Editing a nanobody against Coil containing protein

The target is Coil containing protein: MEILSEEVLKRLELAEICKIRKALNKFIARLRREFRKYQCNKVDEKYYKKHLWYSTVVDQHINHKLRHSA

The starting nanobody, numbered sequentially rather than by an antibody scheme: QVQLQESGGGLVQPGGSLRLSCAASGSTISGLLMGWYRQDPGKGRELVALINPEGFTMYAGSVKGRFTISRDNAKNTVYLEMSSLKPEDTAVYYCNAIRFSLTGDDEEFWGQGTQVTVSS

Here is the predicted structure of the unmutated complex.
């Protein structure tokens, strides 16, 4: 899944970021299933771990917009 | 330049409990993906547990329900609480930290390991 820069995330509207978060949640669930299947593949492990971290970044931007929405 | 130091390993009987600690220095862990891995002699390291910066956790199937990972960002420390220990849990346990970058190189840090032995 494409990982957007913080600059792009800052420019997105809340509704757009929420759509990305829902899609990311589905993508992480797929990666989790595949990671359990291929646990010895270090490339897939790091890729999964990066998306798990990326969800944190997306959540931080959602929370920021919720606090500052007019 | 994150330095990780594990502690809390030891010898325990089957069914026993241990709490591992991973103290970090050189930088805060607050933005890092933290994890515990374990390794038997002659084998590769296997993932035990992960915890992301927001506190979401993941566990290997073999330890789910028995082990709990947690983080205390104020103390710059990650914990692994292990219960219902089995001989199969015998391994060196390593703390891991990853600083991910959206556009650059990721940085990965490892501790020296702490031995856990579950002896019959």
């Amino acid at each position: 899944m494409e990982i957007l820069s913080e600059e792009v995330l800052k420019r997105l509207e809340l509704a757009e970021i929420c759509k990305i978060r829902k899609a990311l949640n589905k993508f992480i669930a797929r990666l989790r299933r595949e990671f359990r299947k291929y646990q010895c593949n270090k490339v897939d492990e790091k890729y999964y771990k990066k998306h798990l971290w990326y969800s944190t970044v997306v959540d931080q931007h959602i929370n920021h917009k919720l606090r500052h929405s007019a | 330049q994150v330095q990780l130091q594990e502690s809390g390993g030891g010898l325990v009987q089957p069914g026993g409990s241990l709490r591992l600690s991973c103290a970090a220095s050189g930088s805060t862990i607050s933005g890092l993906l933290m994890g515990w891995y374990r390794q038997d002699p002659g084998k590769g390291r296997e993932l035990v547990a992960l915890i992301n910066p927001e506190g979401f956790t993941m566990y290997a199937g073999s330890v789910k329900g028995r082990f709990t990972i947690s983080r205390d960002n104020a103390k710059n420390t990650v914990y692994l609480e292990m219960s219902s220990l089995k001989p199969e849990d015998t391994a060196v346990y390593y703390c891991n930290a990853i600083r991910f970058s959206l556009t650059g190189d990721d940085e990965e840090f490892w501790g020296q390991g702490t031995q856990v032995t579950v002896s019959s």

All structures and binding effects here are computed, not measured.

The first candidate combines P53→I and F56→V in the nanobody's CDR2 loop. P53 rests against target W53 and T56, while F56 has no steady partner. The modeled complex suggests that the pair loosens binding relative to the starting design, which remains the incumbent. No reliable pose emerges. Proline's rigid ring may help shape the loop, but neither edit can be blamed separately.

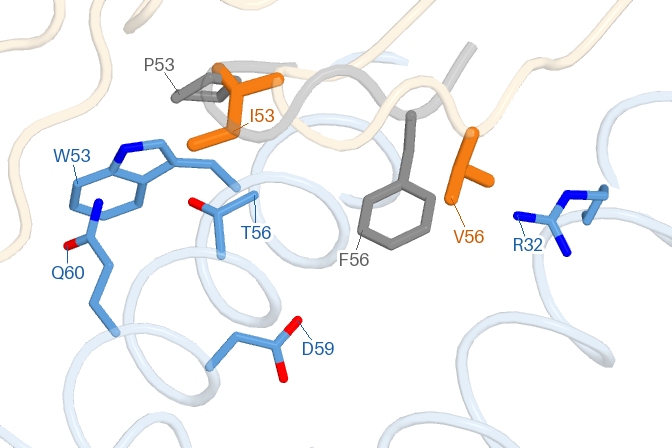
P53→I and F56→V with target W53 and T56, showing old side chains in gray, new ones in orange and target residues in blue. The close-ups each come from a single predicted structure, whose polar contacts are dashed; the discussion ignores those that don't recur across predictions.

Next come G31→F and L33→E in CDR1. G31 grazes target W53, and L33 lies against target K49. The model says these edits greatly weaken the interface, and it cannot place the nanobody with confidence. Added bulk at 31 or a charge replacing nonpolar packing at 33 could be responsible.

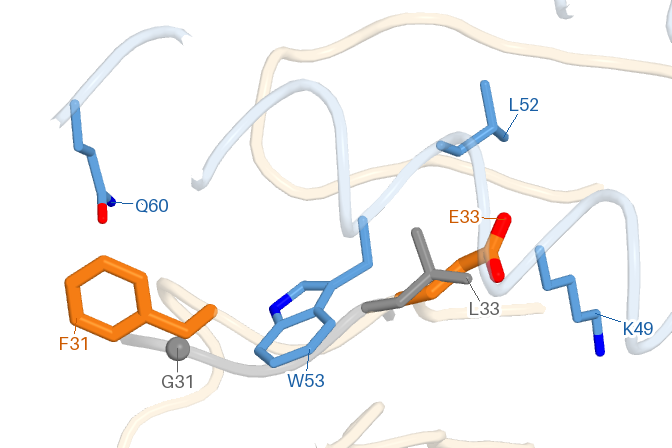
G31→F and L33→E with target K49, L52 and W53.

N52→A shortens a CDR2 residue that touches target L52 and hydrogen-bonds to target T56. The variant is predicted to bind about as strongly as the incumbent and is not kept. Alanine makes no steady contact, and binder M58 loses target R32. The asparagine's interactions therefore seem to contribute little on balance.

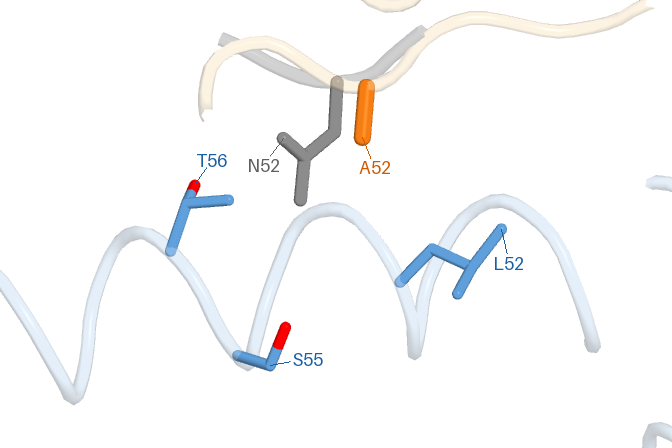
N52→A with target L52, S55 and T56.

L33→A trims the CDR1 leucine lying against target K49. The modeled complex suggests looser binding than the incumbent's. The pose is uncertain, but leucine probably covers the hydrocarbon stem of that lysine, a job for which alanine is too short and the earlier glutamate too polar.

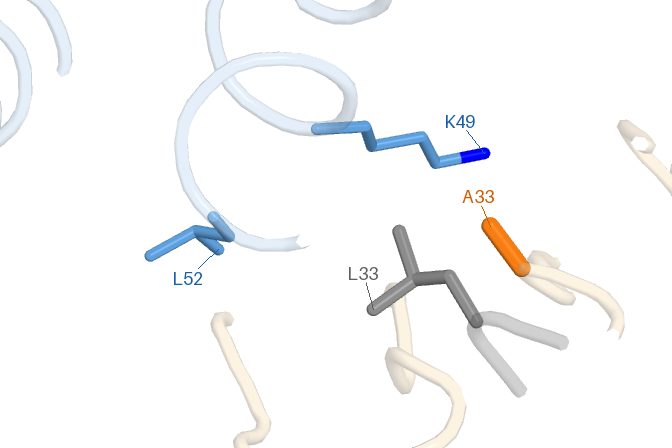
L33→A with target K49 and L52.

L50→I moves the branch point of a CDR2 side chain that contacts target Y48 and K49. The model says the edit strengthens the interface, and this candidate becomes the incumbent. Isoleucine keeps both partners and adds target L52, so its shape likely fits this helical surface better. Elsewhere, binder E54 now meets target D59, bringing two negative charges together.

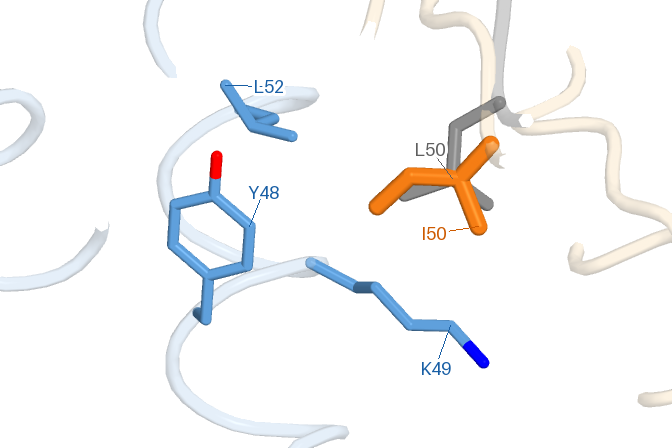
L50→I with target Y48, K49 and L52.

L102→V shortens a CDR3 residue nestled against target E6, W53 and Y54. The variant is predicted to bind far less strongly than the incumbent. There is no dependable pose to inspect, though valine may simply be too short to reach the two aromatic rings.

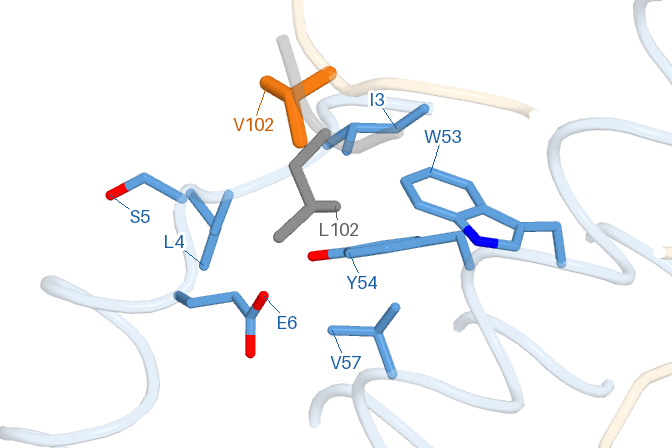
L102→V with target E6, W53 and Y54.

F56→W enlarges a CDR2 ring that, in the incumbent, only brushes target R21. The modeled complex suggests that this loosens binding. Tryptophan merely skims target R32 and L52, while binder I50, N52 and E54 lose their packing on target Y48, L52 and D59, respectively. The larger ring appears to unsettle its neighbors without finding a seat of its own.

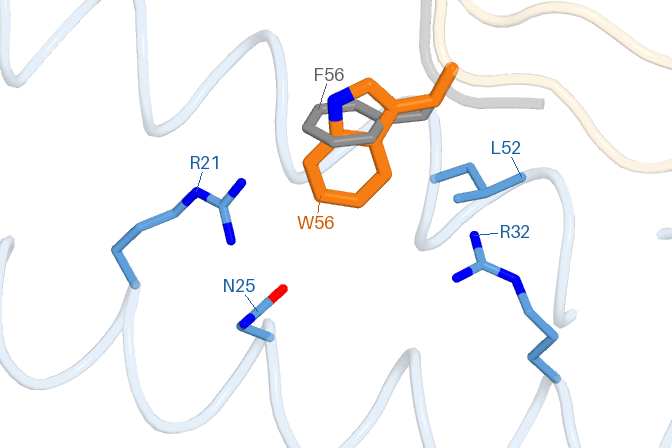
F56→W with target R21, R32 and L52.

L102→M puts a longer, unbranched chain where leucine meets target E6, W53 and Y54. The model says it weakens the interface. Methionine retains those partners and also reaches target I3 and V57, so the contacts do not explain the loss. Holding its more flexible chain in place may cost more than the extra reach returns.

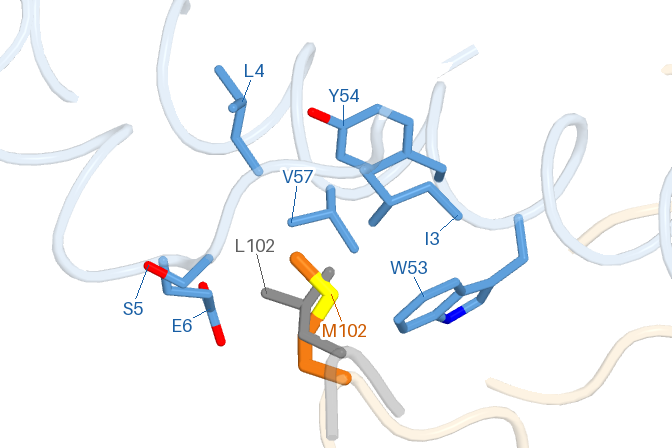
L102→M with target I3, E6, W53, Y54 and V57.

L102→K brings a positive charge to the same site beside target E6, W53 and Y54. Predicted binding is far weaker than the incumbent's, with no trustworthy pose. Lysine could in principle pair with E6, but the site seems to favor a nonpolar group, perhaps because burying a charge means stripping away its water.

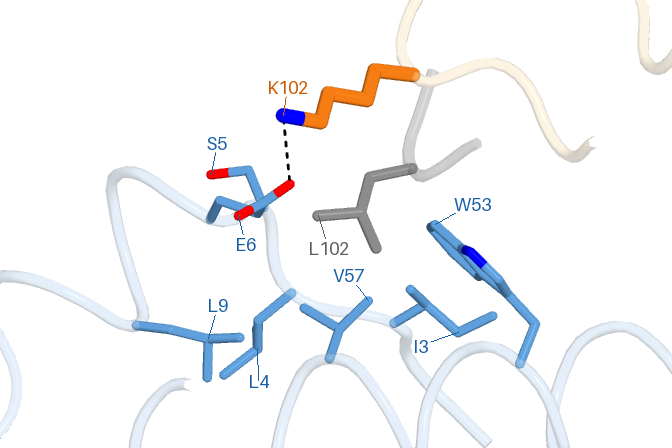
L102→K with target E6, L9, W53 and V57.

F100→M replaces the CDR3 ring that lies among target K46, K49, K50 and W53. The modeling suggests much looser binding and yields no settled arrangement. A flat, rigid ring probably covers the lysine stems and the tryptophan in a way that a slender chain cannot.

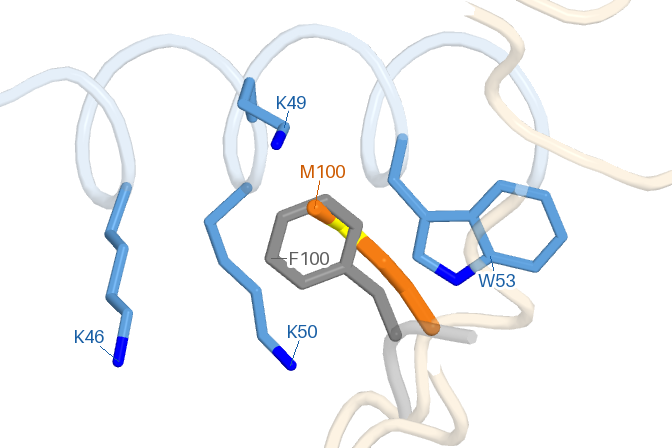
F100→M with target K46, K49, K50 and W53.

The next candidate pairs E54→A with F100→M. Binder E54 touches target T56 and the like-charged D59, while F100 sits against target K46, K49, K50 and W53. The model says the pair greatly weakens the interface, leaving the pose unresolved. F100→M does as much alone, so this reveals little about alanine at 54 except that it brings no rescue.

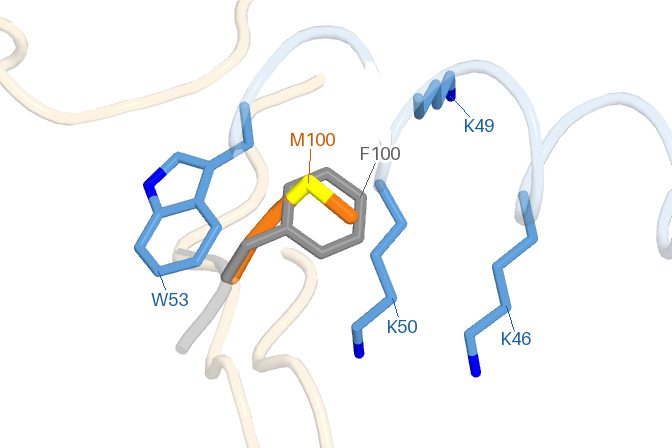
F100→M, from the paired edit, with target K46, K49, K50 and W53.

S101→Q and D106→Y come together in CDR3. S101 makes a backbone hydrogen bond to target K50, and D106 forms salt bridges with target K46 and K50. The variant is predicted to bind far less strongly than the incumbent. Its contacts cannot be read reliably. Neutral tyrosine cannot form salt bridges, which is a plausible cause, but the glutamine may also contribute.

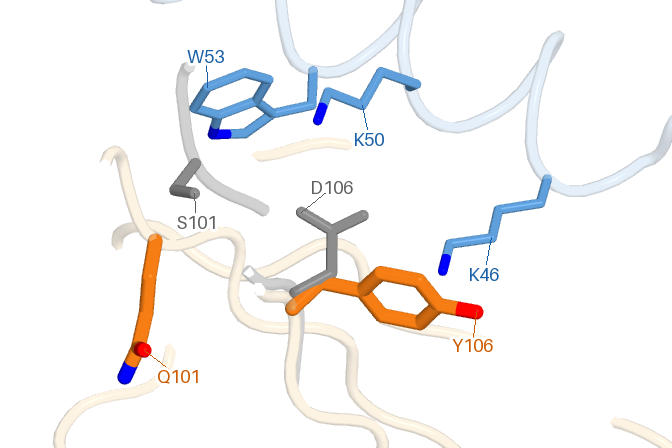
S101→Q and D106→Y laid onto the incumbent's pose, with target K46, K50 and W53.

N52→H places a ring where the incumbent's asparagine leans on target L52 and hydrogen-bonds to its backbone. The modeled complex suggests much looser binding, and the nanobody's placement is doubtful. Since alanine was tolerated here, crowding against the target helix is a likelier explanation than a lost hydrogen bond.

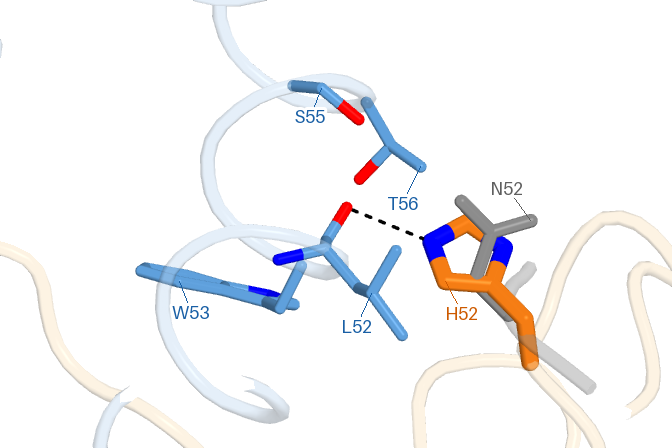
N52→H with target L52, W53, S55 and T56.

E54→N and Y59→Q both alter CDR2. E54 contacts target T56 and D59, whereas Y59 has no lasting contact with the target. The model says the pair strengthens the interface, and both edits join L50→I in the incumbent. N54 stays against T56 and hydrogen-bonds to D59, while Q59 just grazes target R36. Trading charge repulsion for a hydrogen bond is a reasonable explanation, although neither edit is tested alone.

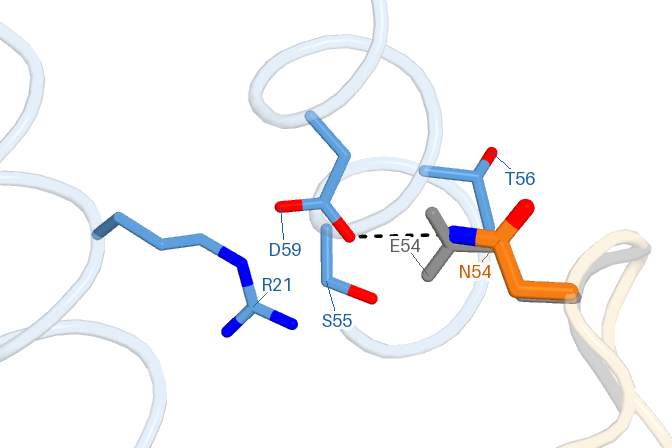
E54→N with target S55, T56 and D59.

F56→L is next combined with L102→M. F56 now rests on target L52, and L102 still meets target E6, W53 and Y54. The variant is predicted to bind about as strongly as the incumbent, which stays. L56 touches target I28 and L52, and M102 gains target I3 and V57 but loses Y54. Binder L33 adds packing on target W53, as do binder Y37 and L47 on target K49. Against that, binder N52 slips off target T56, and S101 and D106 lose their bonds to target K50. The gains and losses may cancel.

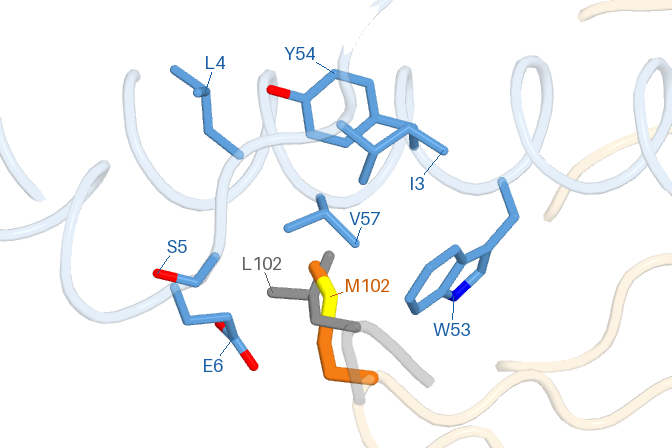
L102→M with target I3, E6, W53, Y54 and V57.

F56→L alone swaps the ring resting on target L52 for a smaller aliphatic group. The modeled complex suggests tighter binding, and this candidate becomes the incumbent. Leucine keeps the L52 contact. Binder framework residues Y37 and L47 gain packing on target K49, and binder N52 trades packing on target T56 for a hydrogen bond, although binder I50 and M58 lose target Y48. The smaller side chain may let the surrounding interface settle, a benefit that methionine at 102 apparently offset in the previous candidate.

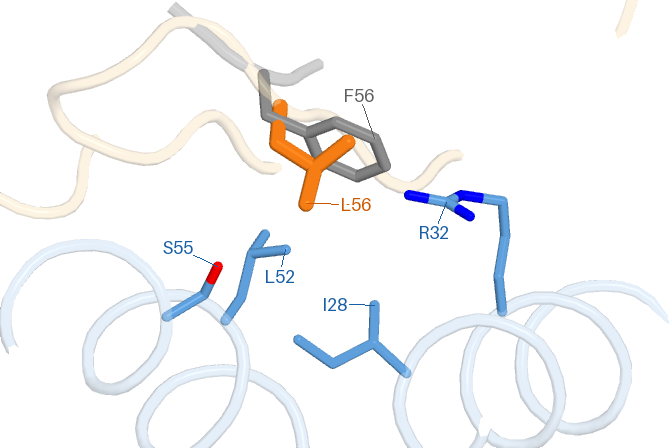
F56→L with target I28, R32, L52 and S55.

The best design carries L50→I, E54→N, F56→L and Y59→Q. It is predicted to bind far better than the starting nanobody, and its interface is modeled with confidence.

Its sequence: QVQLQESGGGLVQPGGSLRLSCAASGSTISGLLMGWYRQDPGKGRELVAIINPNGLTMQAGSVKGRFTISRDNAKNTVYLEMSSLKPEDTAVYYCNAIRFSLTGDDEEFWGQGTQVTVSS

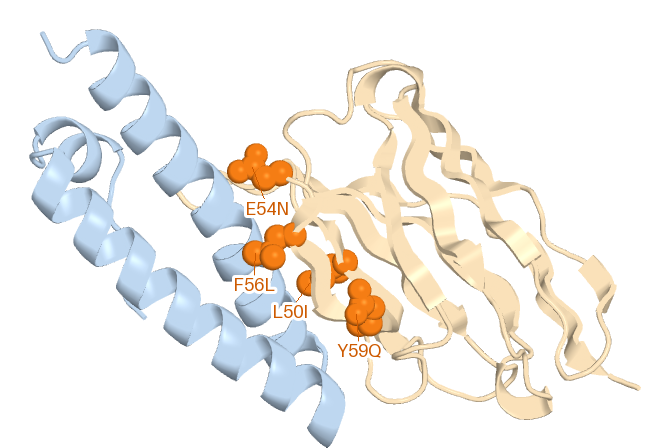
The whole final complex, with the target in pale blue, the nanobody in pale orange and the edited side chains as orange spheres.

The predictions favor a binder that covers the target's helical face from E45 to D59 with well-fitted nonpolar side chains, flanked by polar partners. In CDR3, that means phenylalanine at 100 across target K46, K49, K50 and W53, and leucine at 102 against target E6, W53 and Y54. Around target K49 and L52, it means leucine at binder 33 and isoleucine at 50, with leucine at 56 also meeting L52. Although the evidence comes only from paired edits, the predictions also favor proline at binder 53, aspartate at 106 facing target K46 and K50, and a neutral hydrogen-bonding residue at 54 beside target D59.

They disfavor bulky rings at binder 52 and 56, shorter side chains at 33 and 102, methionine at 100 or 102, and a positive charge at 102. Shape appears to matter more than reach on this target, since a side chain can touch additional residues and still lower the predicted binding.